Designing a minibinder against a MoaD/ThiS family protein

The site on this MoaD/ThiS family protein from Alphaproteobacteria poses a mixed chemical problem. Nonpolar side chains on its strands and loops lie beside charged ones, and a proline-rich tail presents backbone carbonyls. A binder covering such a surface has to compensate for the water it strips from the polar groups.

The target sequence was: MKILFFGRLGETIGREIEHELPPQGCTVAELRAALAKTHGVLAAESVRACIDHEIAPETALVLPRHEVAFIPPLSGG

The starting binder, a helical protein of 75 residues, was: SEEEEAAIARRLRRYARALVQLLLEKGDVSASDVKEMYEMFAGKFPPATKKAMRKAFISVAKENGLGALVKEALQ

Predicted structure:
Amino acid sequence: MKILFFGRLGETIGREIEHELPPQGCTVAELRAALAKTHGVLAAESVRACIDHEIAPETALVLPRHEVAFIPPLSGG
Amino acid sequence: SEEEEAAIARRLRRYARALVQLLLEKGDVSASDVKEMYEMFAGKFPPATKKAMRKAFISVAKENGLGALVKEALQ
Repeated sequence: MKILFFGRLGETIGREIEHELPPQGCTVAELRAALAKTHGVLAAESVRACIDHEIAPETALVLPRHEVAFIPPLSGG
Repeated sequence: SEEEEAAIARRLRRYARALVQLLLEKGDVSASDVKEMYEMFAGKFPPATKKAMRKAFISVAKENGLGALVKEALQ
């Protein structure tokens, strides 16, 4: 699956990566935890996830066909 | 192609909605917040794509009560 990173996340991680997901998928929380092993900035829940261009909660199901994006919190606030 | 352009436009509008949703969740939104949110997404695209994202972002922000702020932020 393709994972996109916005703002300063893209500078740290790269604009996009490929990530392998099992056919049954995982939750946003599980995906965050797996990626945070390599990219610690993703551990913070203030970094928000999108599934297919819509903001998704930590409990949402991510499938291999989904496009996922991570959006960092605003720096000013 | 027209099909590719339409797909890009739909994708940009969906992301614009996501970004505006995050602004509304923050509360007490400033023009600085709006500008930072917009630039986070649009700053990495070619000028033509950036123009389309600007239009989509302004339109979605106006629909959600942020019209004055988006005009100030993106002058």

All structures and binding outcomes here were computed by a prediction model, not measured. Each step introduced mutations into the template, meaning the best binder up to that point.

The first step set L22W and L23W against the starting template, and the predicted advantage went to the template by a wide margin. In helix 1, W22 kept the leucine's contacts with target R48, I55 and I71, while W23 reached I71, L74 and the backbone of P72. However, binder A18 and Q21 both left target I55, suggesting that the two bulky rings disturbed the seating of the helix.

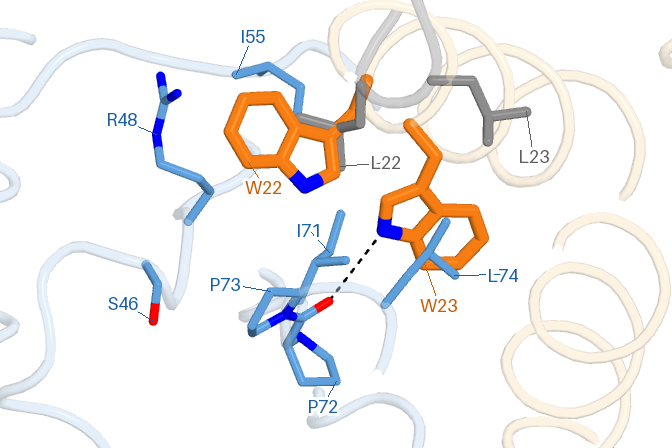
L22W and L23W beside target R48, I55, I71 and L74, with old side chains in gray, new ones in orange and target residues in blue. Each close-up shows one of several predicted models, with close polar atoms joined by dashes; some don't hold up in repeat predictions, and the text doesn't count them.

Versus the template, Y15K with F41G was predicted to bind far worse. Y15, in helix 1, had rested against target F6, H53 and A69 and hydrogen-bonded to E67, whereas F41, in helix 2, only grazed F6. The variant could not be placed reliably, perhaps because both aromatic rings near target F6 were gone.

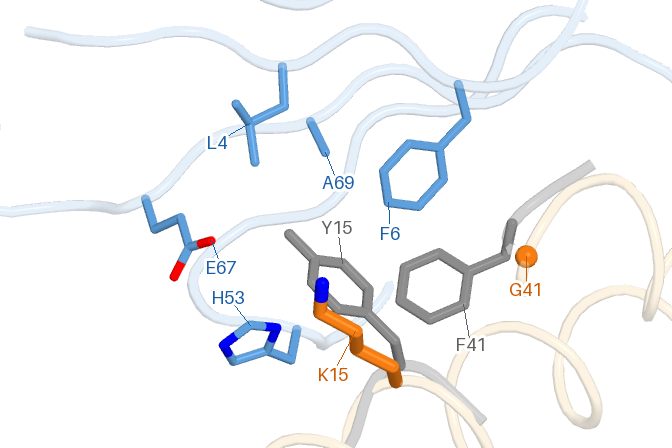
Y15K and F41G near target F6, H53, E67 and A69.

With R14M and F41P, the modelled hold on the target was essentially unchanged. M14, in helix 1, still lay against target H53 and added E54, while P41 made no lasting contact. Neither original side chain seemed essential, but the template was retained.

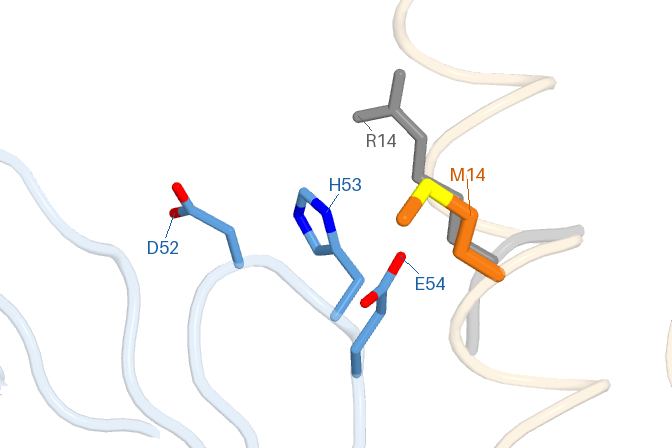
R14M beside target D52, H53 and E54.

Y15S with E36Y came out strongly negative for computed binding, leaving no dependable bound structure. Serine is too small to cover the tyrosine's patch, and E36, in helix 2, had contacted target L74 and hydrogen-bonded to S75. Either loss could have contributed.

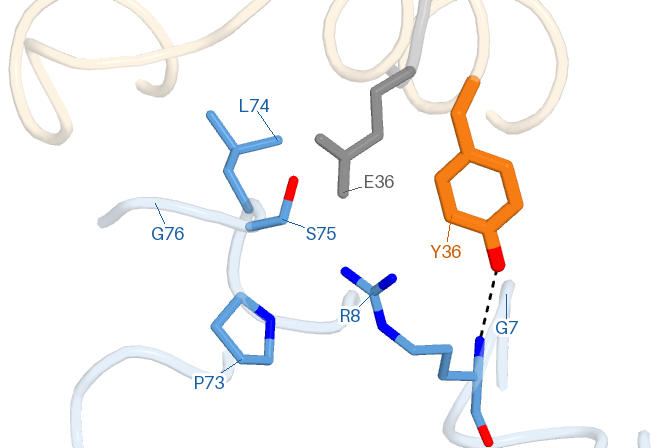
E36Y near target P73, L74, S75 and G76.

When R14T and Y15L were compared with the template, the prediction heavily favored the template. Both original residues had leaned on target H53, and the variant had no trustworthy placement. Leucine kept position 15 hydrophobic, but may have been a poor substitute for a flat ring.

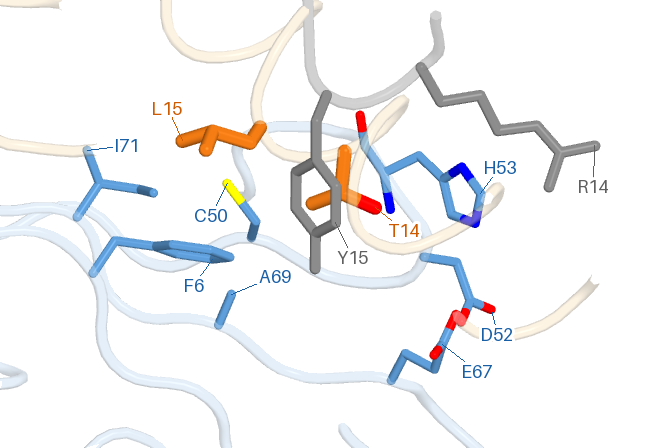
Y15L and R14T near target F6, H53, E67 and A69.

R14L with L22E was also expected to bind far worse than the template. L22 had sat among target R48, I55 and I71. The variant's contacts were uncertain, but the cost of burying a carboxylate against two isoleucines plausibly outweighed any attraction to the arginine.

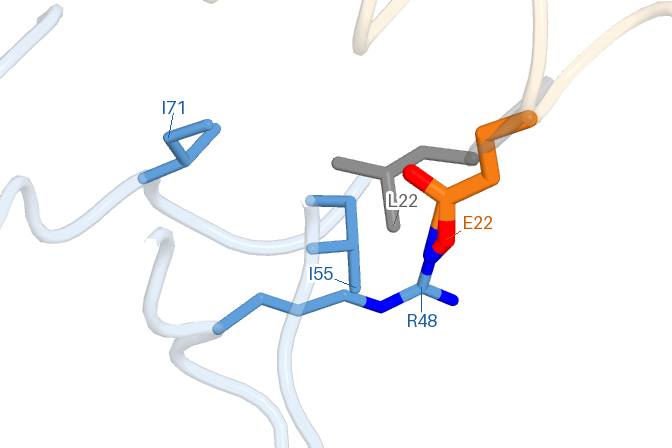
L22E beside target R48, I55 and I71.

With Y15M and E25W, the predicted grip loosened sharply. M15 retained target F6 and H53 but lost A69 and the hydrogen bond to E67. Farther along helix 1, W25 traded a salt bridge with target R48 for contact with I55, so the new nonpolar surface apparently failed to repay what had been lost.

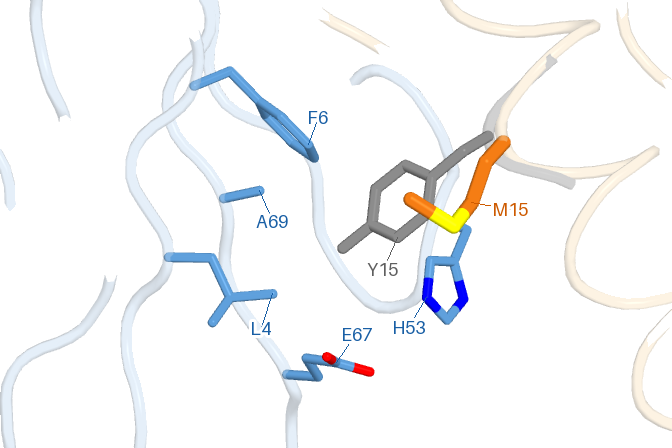
Y15M among target F6, H53, E67 and A69.

R14D with Y15F was roughly flat for computed binding and was not carried forward. D14 stayed against target H53, and F15 preserved the packing with F6, H53 and A69 without the hydrogen bond to E67. Given the earlier replacements, this suggested that the ring mattered more than its hydroxyl.

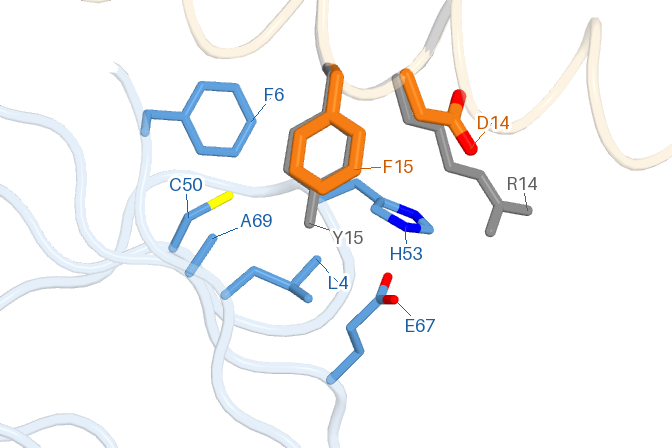
Y15F and R14D near target F6, H53, E67 and A69.

R14E with L22K left a large predicted advantage with the template, and no reliable binding arrangement emerged. Lysine would have brought a positive charge to target I55 and I71, next to the like charge of R48. Both charges had now fared badly at binder position 22, although each came with a mutation at position 14.

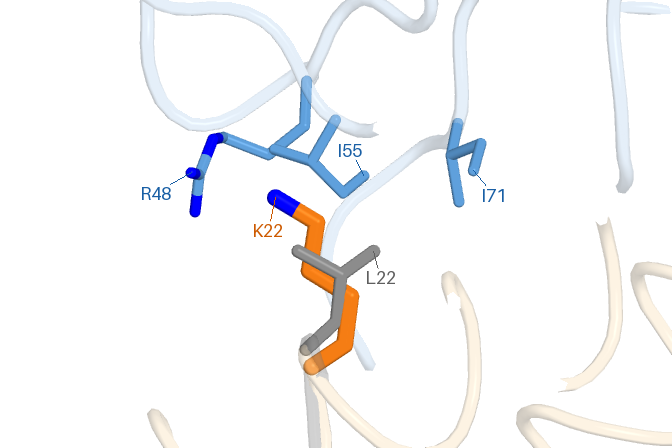
L22K, overlaid on the earlier design's pose, near target R48, I55 and I71.

Relative to the template, E36L with K44W was predicted to bind about equally well. In helix 2, W44 spread over target L4, F6 and R15 and hydrogen-bonded to the F5 backbone, where lysine had made only glancing contacts. Meanwhile L36 gave up the hydrogen bonds to target S75, and binder K26 left L74. Gains and losses may have cancelled, and the template stayed.

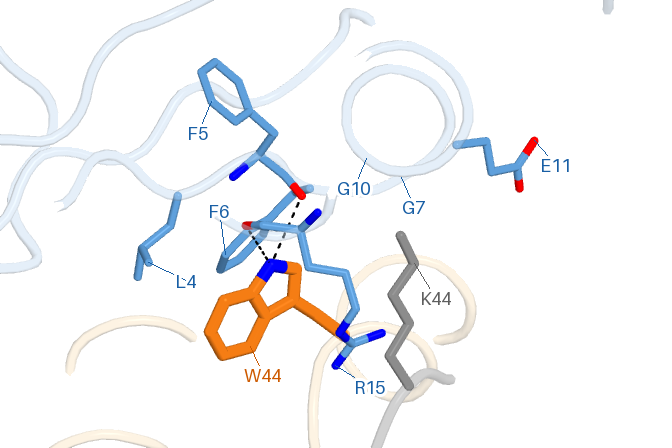
K44W beside target L4, F5, F6 and R15.

With Q21E and M37R, the modelled hold tightened greatly, and the variant became the template. E21 lay against target I55 as glutamine had. R37, in helix 2, kept methionine's contact with target L74 and added a hydrogen bond to the P72 backbone, while binder K44 gained packing against F5. Arginine's long stem and donor-rich tip seemed well suited to the tail, although the two mutations were never tested separately.

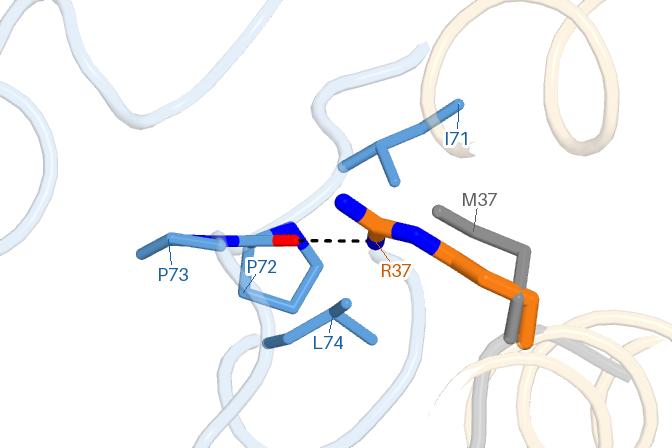
M37R beside target I71, P72, P73 and L74.

On this new template, Y15K with E21F was strongly negative for computed binding. Y15 had contacted target L4, F6, C50, H53 and A69 and bonded to E67, while E21 touched I55. The variant could not be positioned with confidence, consistent again with lysine being unwelcome in a largely nonpolar patch.

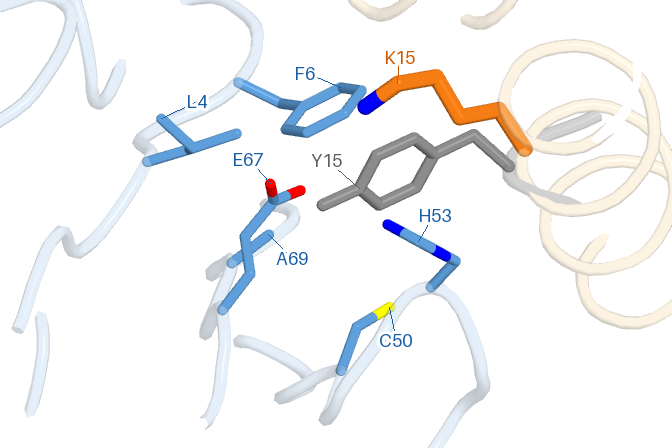
Y15K, overlaid on the earlier design's pose, near target L4, F6, C50 and H53.

R11Y, G43D and K44Y were tried together, and the predicted advantage lay with the template. Y11, in helix 1, replaced a salt bridge to target E67 with packing and a hydrogen bond. In helix 2, D43 lost glycine's backbone hydrogen bond to target R15, and Y44 covered L4, F6 and R15 but no longer F5. Weaker polar pairing may have been responsible.

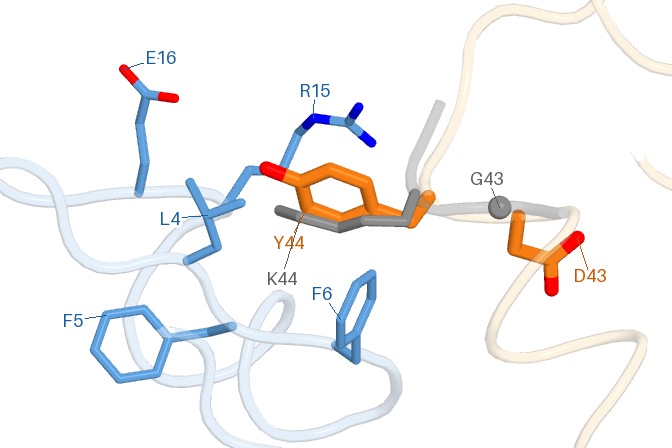
K44Y and G43D near target L4, F5, F6 and R15.

Versus the template, M40Q with K44A was predicted to bind better, and both mutations were kept. M40, in helix 2, had rested on target F6 and P72. Q40 lay against G7 and P72, hydrogen-bonded to the P73 backbone and made a main-chain hydrogen bond with G7. A44 kept only target F6, giving up bonds to R15 but also removing a positive charge beside it. The new hydrogen bonds, the relief of repulsion, or both could explain the gain.

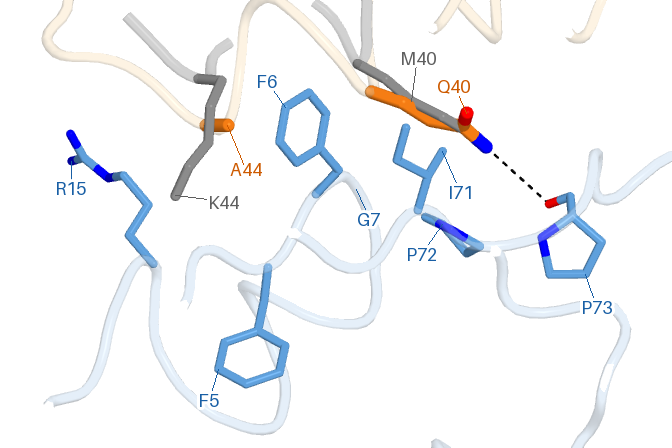
M40Q and K44A near target F6, G7, R15, P72 and P73.

With D33M and Q40V, the computed hold became far looser. M33, in helix 2, touched target L74 as aspartate had. V40 packed against target F6, G7 and P72 but made neither of glutamine's hydrogen bonds, which pointed to those bonds as the likelier loss.

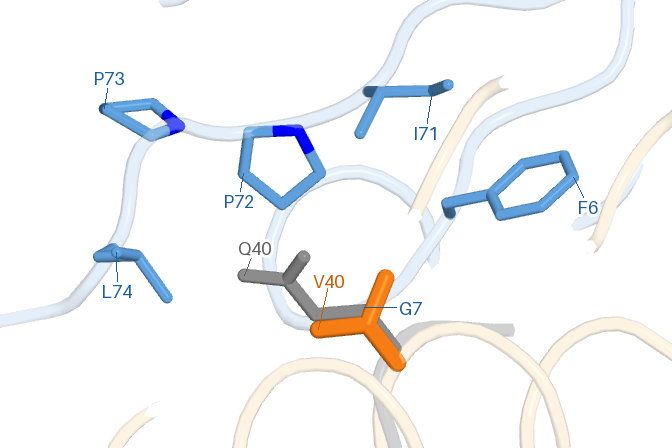
Q40V beside target F6, G7, P72 and P73.

Y15L, L19G and L24Q together were negative for predicted binding. L15 held only target F6 and H53, and G19 abandoned leucine's contacts with F6 and I71. Position 24 made no steady contact before or after. The nonpolar face of helix 1 had been thinned, and glycine may also have weakened the helix itself.

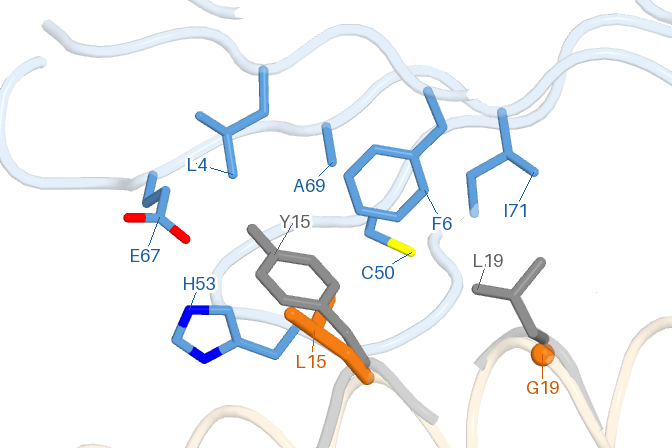
Y15L and L19G near target F6, H53, A69 and I71.

For G43A, M53L and A68D against the template, the predicted advantage went to the variant, which became the template. A43 merely brushed target G7 and R15, and binder positions 53 and 68, in helices 3 and 4, had no persistent target contact. The contacts did not explain the gain, though alanine might have steadied helix 2.

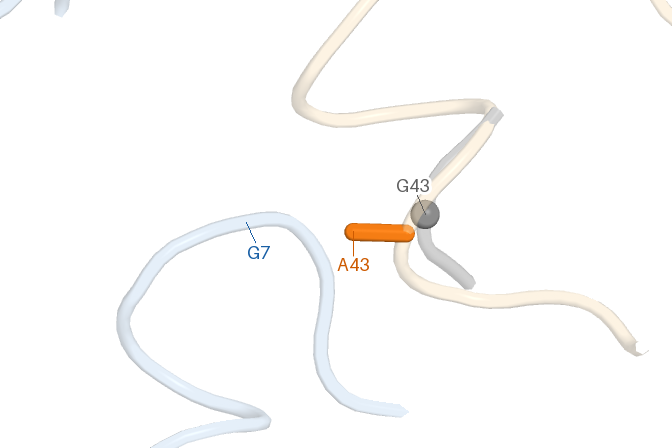
G43A near target G7.

Compared with that template, Q40M with A44N was expected to bind worse. M40 returned to target F6 and P72 and lost the hydrogen bonds to G7 and P73. N44 gained a bond to the target's F5 backbone, but binder F45 lost its contacts with L4 and R15. This again fitted a preference for glutamine at position 40, without isolating it.

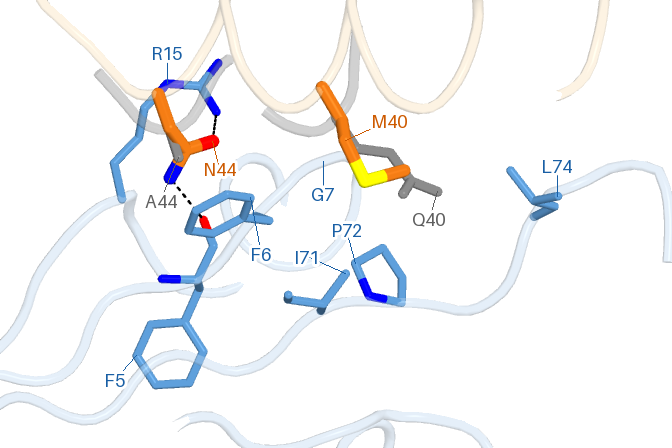
Q40M and A44N near target F5, F6, G7, R15 and P72.

The best design overall carried Q21E, M37R, M40Q, G43A, K44A, M53L and A68D. It was predicted to bind far better than the starting binder, with a confidently modelled interface.

Its sequence was: SEEEEAAIARRLRRYARALVELLLEKGDVSASDVKERYEQFAAAFPPATKKALRKAFISVAKENGLGDLVKEALQ

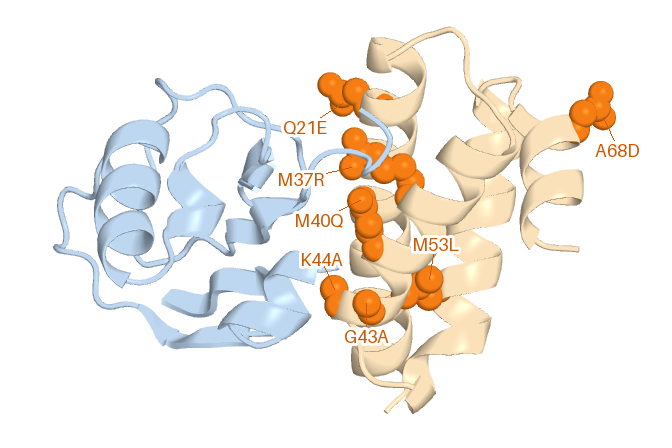
The final complex, with the target in pale blue, the binder in pale orange and side chains that differ from the start as orange spheres.

Taken together, the predictions favored a nonpolar center on helix 1, with an aromatic ring at position 15 against target F6, H53 and A69, and leucines at 19 and 22 covering F6, I55 and I71. Around that center, binder R11 and E25 paired with target E67 and R48, while position 14 tolerated quite different side chains. On helix 2 they favored long hydrogen-bond donors, R37 and Q40, reaching the target backbone at P72 and P73, with E36 bonded to S75 and alanines at 43 and 44.

They argued against nonaromatic residues at binder position 15, a charge at 22, paired tryptophans at 22 and 23, and nonpolar replacements for Q40. Because the mutations always came in groups, these individual preferences remain inferences. The broad pattern was that extra bulk brought no predicted gain, whereas the favored designs preserved the nonpolar center and supplied partners for the backbone carbonyls of the target's tail.